Student: How can a nanobody grip a site where greasy side chains lie among charged ones? It has to bury the former without stranding the latter away from water.

The target is a PAS domain-containing protein from Ferrovibrio: MAFHVPVEIDSRDARAQFTRLAPEQAVANPDCRLAIDLWQAKRAGRAMPARADFDPVELKPILPRLILIEVIEDPPDFRYRLAGTMSRDLRGVEVTGHSVLELVPQQHGLRLWNDLCEMQRERSLQYVQISVIASSGEPMSYRVLRLPLGGDGETMDMVMVVQDYGNSLPLLRKYFDDARGGGR

The starting nanobody, numbered sequentially along its chain, is: QVQLVESGGGLVQPGGSLRLSCAASGFTFSDHFMTWVRQAPGKGPEWIATIFPNGITSHDDSTKGRFTISRDNAKNTLYLQMTSLKPEDTALYYCAKPKAPMEIQNVDGLDYRGPGTQVTVSS

Computed backbone of the complex, before any changes:
Amino acid sequence: MAFHVPVEIDSRDARAQFTRLAPEQAVANPDCRLAIDLWQAKRAGRAMPARADFDPVELKPILPRLILIEVIEDPPDFRYRLAGTMSRDLRGVEVTGHSVLELVPQQHGLRLWNDLCEMQRERSLQYVQISVIASSGEPMSYRVLRLPLGGDGETMDMVMVVQDYGNSLPLLRKYFDDARGGGR
Amino acid sequence: QVQLVESGGGLVQPGGSLRLSCAASGFTFSDHFMTWVRQAPGKGPEWIATIFPNGITSHDDSTKGRFTISRDNAKNTLYLQMTSLKPEDTALYYCAKPKAPMEIQNVDGLDYRGPGTQVTVSS
Repeated sequence: MAFHVPVEIDSRDARAQFTRLAPEQAVANPDCRLAIDLWQAKRAGRAMPARADFDPVELKPILPRLILIEVIEDPPDFRYRLAGTMSRDLRGVEVTGHSVLELVPQQHGLRLWNDLCEMQRERSLQYVQISVIASSGEPMSYRVLRLPLGGDGETMDMVMVVQDYGNSLPLLRKYFDDARGGGR
Repeated sequence: QVQLVESGGGLVQPGGSLRLSCAASGFTFSDHFMTWVRQAPGKGPEWIATIFPNGITSHDDSTKGRFTISRDNAKNTLYLQMTSLKPEDTALYYCAKPKAPMEIQNVDGLDYRGPGTQVTVSS
């Protein structure tokens, strides 16, 4: 029998902070710029483009840093449909097929859940800086760009995420390993 | 089809404890996140806690540490363990399930099906 005790999540945990940035700031990252340019070109006046509007060849340059999250209506969920190799390198686990709520630390999954619900309502891009403190005490941050997709051009059914980690991958990898309890 | 039946409320003295239950049927309980909400007389609905299929929970700050949401998927039952009860906890308590993905604290997208269970904290 799996042993699991419910864990309260403190949204004011000083070890992780989530900051909304203006999406225009994302263009400083070449992968984010490519994603935004494609997104704008494909939406053709609609609120958002469809997943099907993107040619896989066009996405190839950013694929290692690309994540697709599917909106599931019944039962309600957000699930990873595709996660590029950088997601595996960062988190040490494959997330494809799993709910965003399975992210570790749990506060990341809970925050992502609420951010995606906001995106469903607002139908706009999100650029978020995640600031964390390593077990060593060293502050770190990374950014993610999120772009809504919808097959009818108006209702979000998928989210394209572009990871903007800069040169911090080894330190961030350790942070996530430590959050899982050191992996032993 | 969907049925949610709350029970376990009652009259209790300040500092006391109660365990609320919500019996669910008509849907695949183990696949849904479930929420407790309360409504005091003359006030709007207030989110208490949410529990997800994988056992992850989120609690409102005002009851954090005193109230614990849990579930038994084998019995299709949601629970709210309440301790250190205060007069301001007096309210009608409802369980609910979502109709679609929705923000954890949002009470407006929930599917309320039962009459609720009354909790009254009074000396």

Tutor: We can compare each variant with the working design, the best so far. All structures and outcomes here are computed predictions about the interface, not measurements.

Student: Does the E103Y variant gain or lose affinity?

Tutor: It loses predicted affinity. In CDR3, Glu103 lies against the target's Asn114 and Cys117 and forms a salt bridge with Arg121. Tyrosine has no reliable placement, but losing that bridge probably outweighs escaping the like charge of target Glu118.

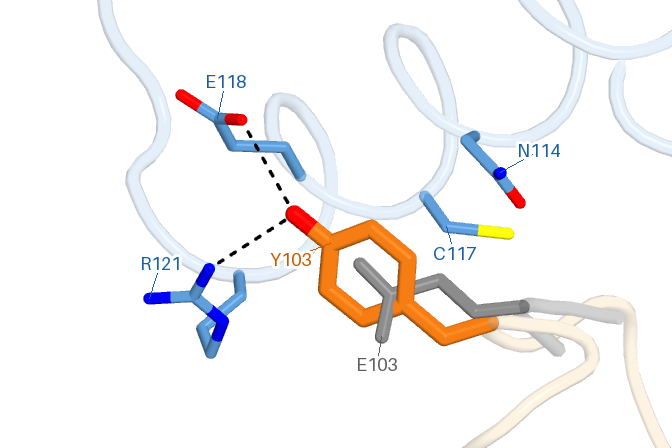
E103Y near target Asn114, Cys117, Glu118 and Arg121, with the old side chain gray, the new one orange and target residues blue. Dashes in these pictures mark polar contacts in a single prediction; only those that persist from model to model count as bonds in the text.

Student: True or false: F52L would favor binding.

Tutor: False; it is predicted to disfavor binding. Phe52 in CDR2 rests on a hydrophobic patch, the target's Leu101, Leu110 and Trp113. The variant's pose is uncertain, but leucine may be a poorer fit there than a flat ring.

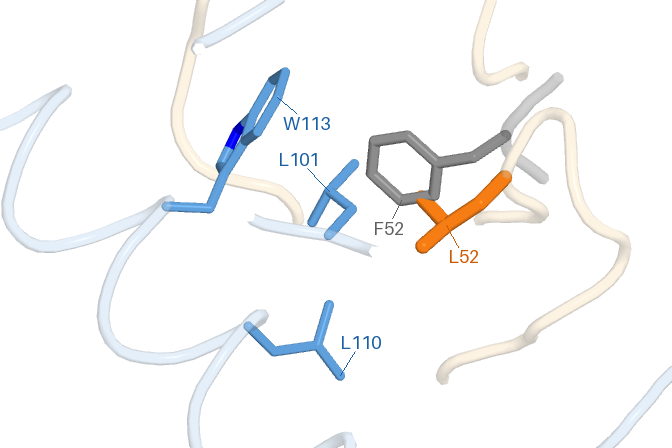
F52L beside target Leu101, Leu110 and Trp113.

Student: Would the nanobody bind better or worse after F52T, E103T and I104T?

Tutor: Far worse, by prediction, with no dependable pose. Besides the ring and the salt bridge, it gives up Ile104, which lies against target Trp113 and Asn114. All three swaps could contribute.

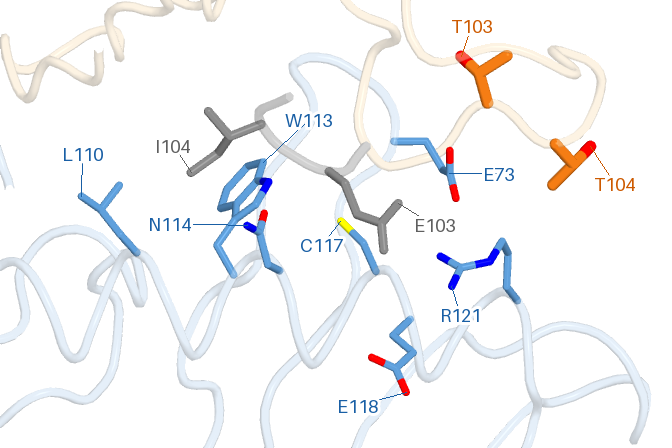
E103T and I104T laid onto the earlier pose, near target Trp113, Asn114 and Arg121.

Student: Judge the P101L variant: does binding drop?

Tutor: No, predicted binding climbs sharply. In CDR3, Pro101 touches the target's Val71, Pro76 and Phe78. Leucine lets go of Val71 but adds Asp77 and Trp113, so its longer nonpolar side chain seems to span the gap between strand and helix. This becomes the working design.

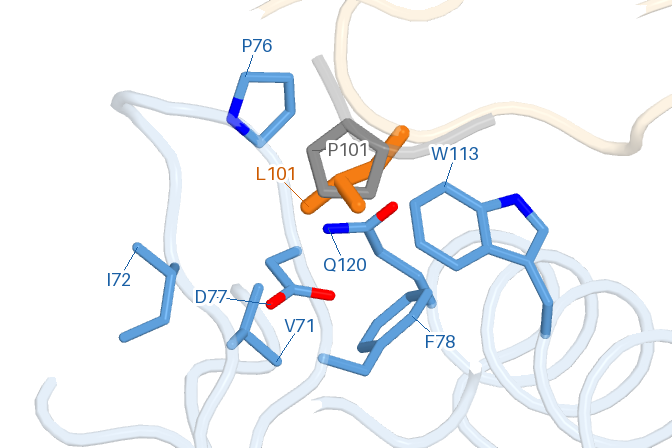
P101L among target Val71, Pro76, Asp77, Phe78 and Trp113.

Student: Does the I104T variant bind more tightly than that?

Tutor: No; modelled binding is much weaker. Ile104 now covers target Leu110, Trp113 and Asn114. Threonine keeps the backbone hydrogen bond to Asn114 and adds another, but loses the packing. The pose shifts, and binder Ile56 leaves target Leu110. The added bond apparently cannot repay the lost nonpolar contact.

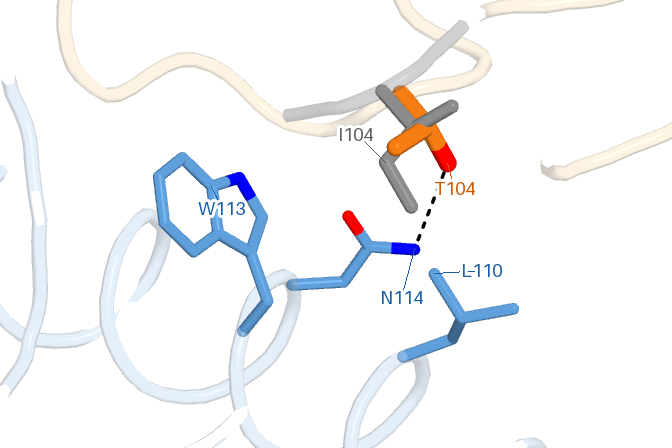
I104T beside target Leu110, Trp113 and Asn114.

Student: What is your best estimate for F52G with Q105F: does it strengthen, weaken or preserve binding?

Tutor: It weakens it greatly, by this estimate. Glycine strips the ring from the hydrophobic patch, and phenylalanine cannot replace the hydrogen bond from binder Gln105 to target Asn114. Either may matter, and the new arrangement is unresolved.

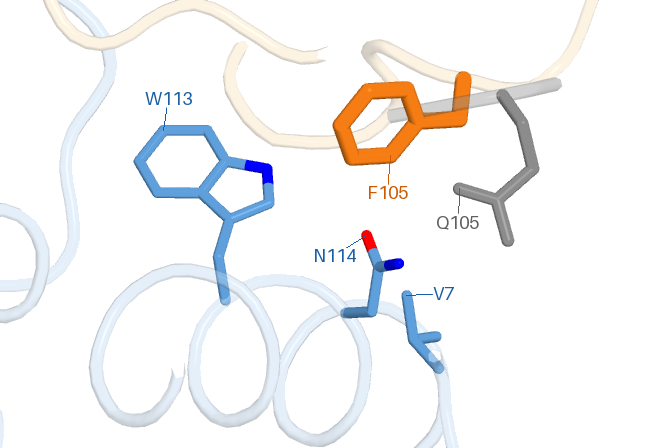
Q105F laid onto the earlier pose, near target Val7, Trp113 and Asn114.

Student: Do F52Y and N54R together gain or lose affinity?

Tutor: They lose much predicted affinity. Tyrosine brings a hydroxyl to a greasy patch, while bulky arginine replaces CDR2's Asn54, which only grazes target Leu101 and Glu102. Without a trustworthy pose, neither can be singled out.

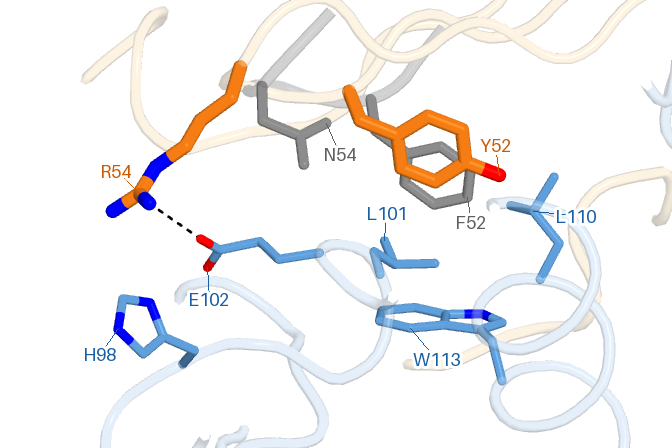
F52Y and N54R near target Leu101, Glu102, Leu110 and Trp113.

Student: True or false: F33P, L101P and Q105N would favor binding.

Tutor: False; they are expected to disfavor it. CDR1's Phe33 touches target Trp113 and binder Gln105 bonds to target Asn114, but neither replacement holds a steady contact. In the shifted pose, binder Pro101 meets Asn114 instead of leucine's partners, and binder Glu103 loses its packing there.

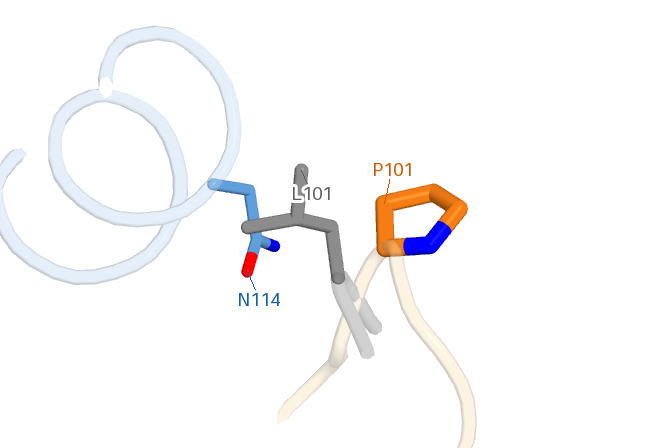
L101P near target Asn114, with the old binder laid onto the new pose.

Student: Would binding be better or worse after A100G and I104R?

Tutor: Much worse, the prediction says, and no clear pose emerges. Binder Ala100 only brushes target Pro76, though glycine could loosen CDR3. Arginine puts a charge where isoleucine covers target Leu110 and Trp113, which may also be costly.

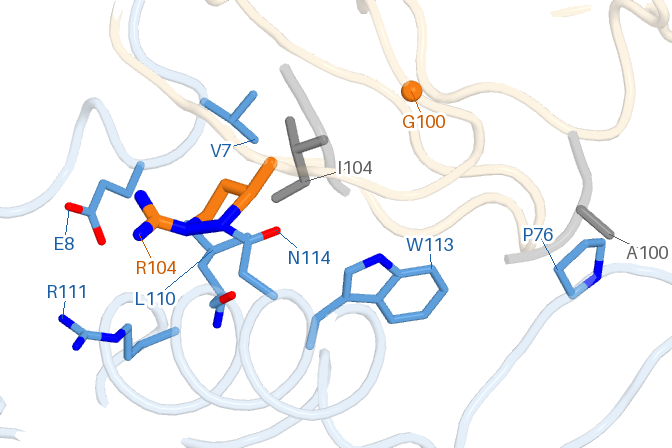
A100G and I104R near target Pro76, Leu110, Trp113 and Asn114.

Student: Judge S58D, L101K and E103K together: does binding drop?

Tutor: Yes, predicted binding drops steeply. The geometry is uncertain, but one lysine replaces a well-packed leucine, and the other could repel target Arg121. Aspartate also adds charge where CDR2's Ser58 skims target Leu110.

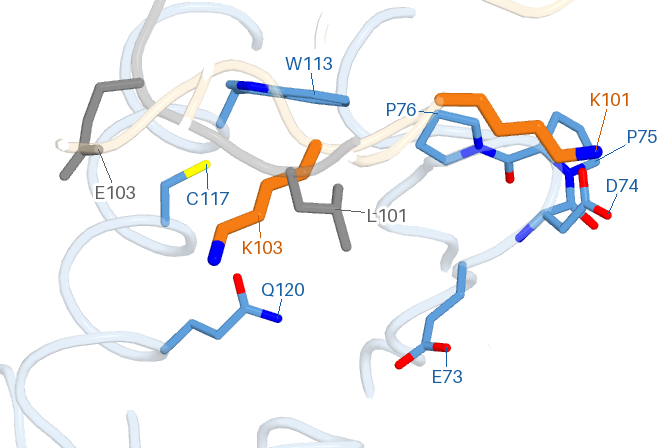
L101K and E103K laid onto the earlier pose, near target Glu73, Pro76, Trp113 and Cys117.

Student: Does the variant with P53W and I104Y bind more tightly?

Tutor: Yes, it is modelled to. Pro53 in CDR2 has no lasting contact, whereas tryptophan reaches target Asp77 and Leu101 as the pose shifts. Tyr104 keeps target Leu110 and Asn114, including the backbone hydrogen bond, but loses Trp113. The broad tryptophan ring may supply the gain, though neither swap is tested alone. Both enter the working design.

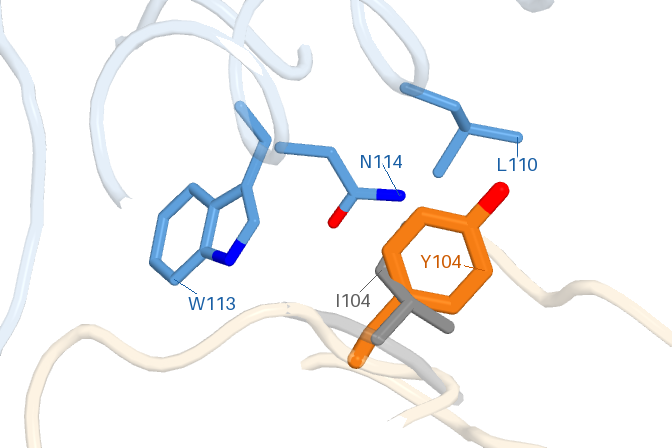
I104Y beside target Leu110, Trp113 and Asn114.

Student: Would you estimate that N54G strengthens, weakens or preserves binding?

Tutor: It weakens predicted binding greatly, leaving no reliable pose. Asn54 hardly meets target Leu101 and Glu102, so contacts don't explain this. Perhaps glycine makes CDR2 too flexible to present its rings.

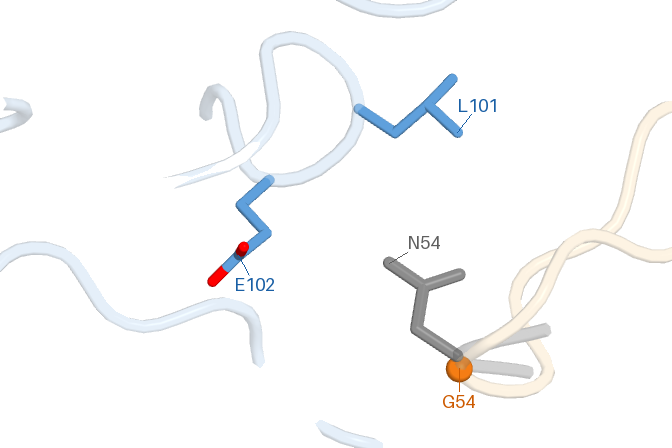
N54G laid onto the earlier pose, near target Leu101 and Glu102.

Student: Does D31N with F52L gain or lose affinity?

Tutor: It loses a great deal of computed affinity. In CDR1, Asn31 still touches target Pro75 and removes a like charge near Asp74. But the pose shifts, and Leu52 holds only target Leu101, losing Leu110 and Trp113. That is the likelier cause, since F52L also fares worse alone.

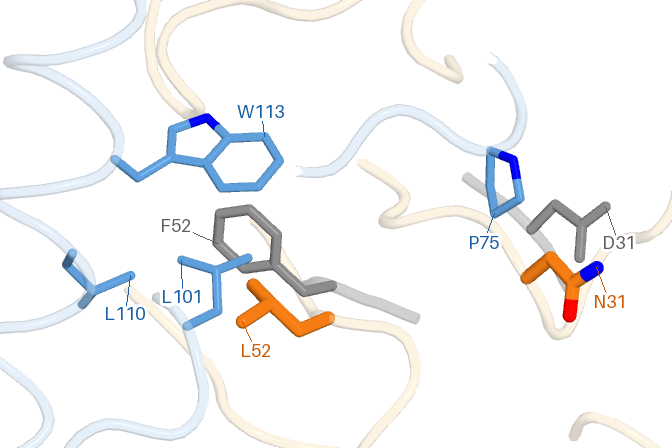
D31N and F52L near target Pro75, Leu101, Leu110 and Trp113.

Student: True or false: D31K, F33V and L101H would favor binding.

Tutor: True, as predicted. In a shifted pose, His101 keeps target Pro76, Asp77 and Phe78, trades Trp113 for Val71, Glu73 and Gln120, and hydrogen-bonds to the backbone of Ile72 and Asp77. A ring that both packs and bonds plausibly suits these strands. Lys31 stays on target Pro75 without the like charge near Asp74, while Val33 loses touch with target Trp113. The credit cannot be divided, and all three carry forward.

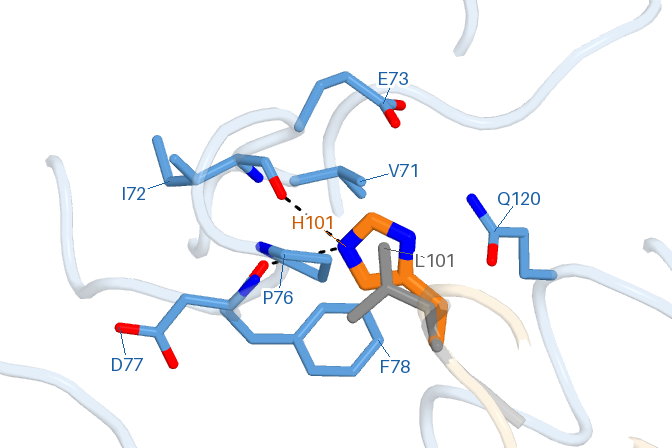
L101H among target Val71, Ile72, Glu73, Pro76, Asp77, Phe78 and Gln120.

Student: Would binding be better or worse after F52K and H59Y?

Tutor: Far worse, by prediction, with no settled pose. His59 in CDR2 has no steady contact to lose, so the likelier problem is a charged lysine facing the hydrophobic patch in place of Phe52.

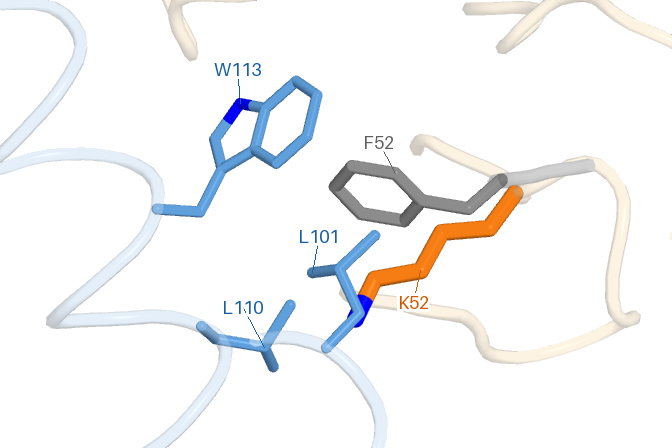
F52K laid onto the earlier pose, near target Leu101, Leu110 and Trp113.

Student: Which design ranks highest overall?

Tutor: The one carrying D31K, F33V, P53W, P101H and I104Y. It is predicted to bind far better than the start, with a confidently modelled interface.

Its sequence is: QVQLVESGGGLVQPGGSLRLSCAASGFTFSKHVMTWVRQAPGKGPEWIATIFWNGITSHDDSTKGRFTISRDNAKNTLYLQMTSLKPEDTALYYCAKPKAHMEYQNVDGLDYRGPGTQVTVSS

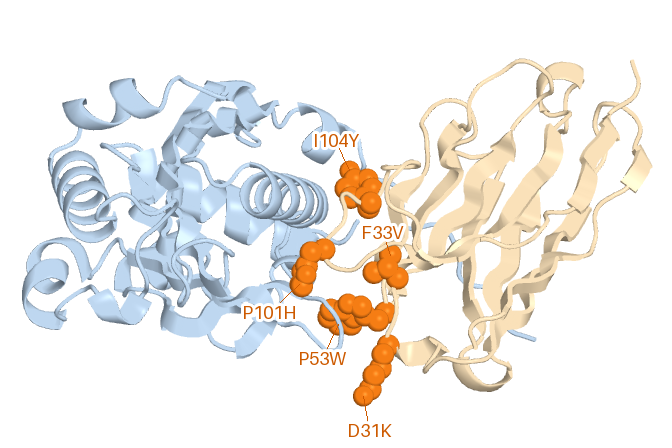
The whole final complex, target pale blue and binder pale orange, with side chains that differ from the start as orange spheres.

Student: So what does this target want from a binder?

Tutor: In CDR2, the predictions favor Phe52 on the target's Leu101, Leu110 and Trp113, with Trp53 alongside and Asn54 retained. In CDR3, they favor leucine over proline at 101, or histidine in company with Lys31 and Val33, to engage the target around Pro76 and Phe78. They also favor acidic Glu103 facing target Arg121, a large uncharged side chain at 104 over target Leu110, and Gln105 bonding to target Asn114.

They disfavor every replacement tried for Phe52 or Glu103, as well as threonine at 104 and glycine at 54. Positive charge at binder positions 52, 101, 103 and 104 also looks best avoided, though that evidence comes only from combined swaps.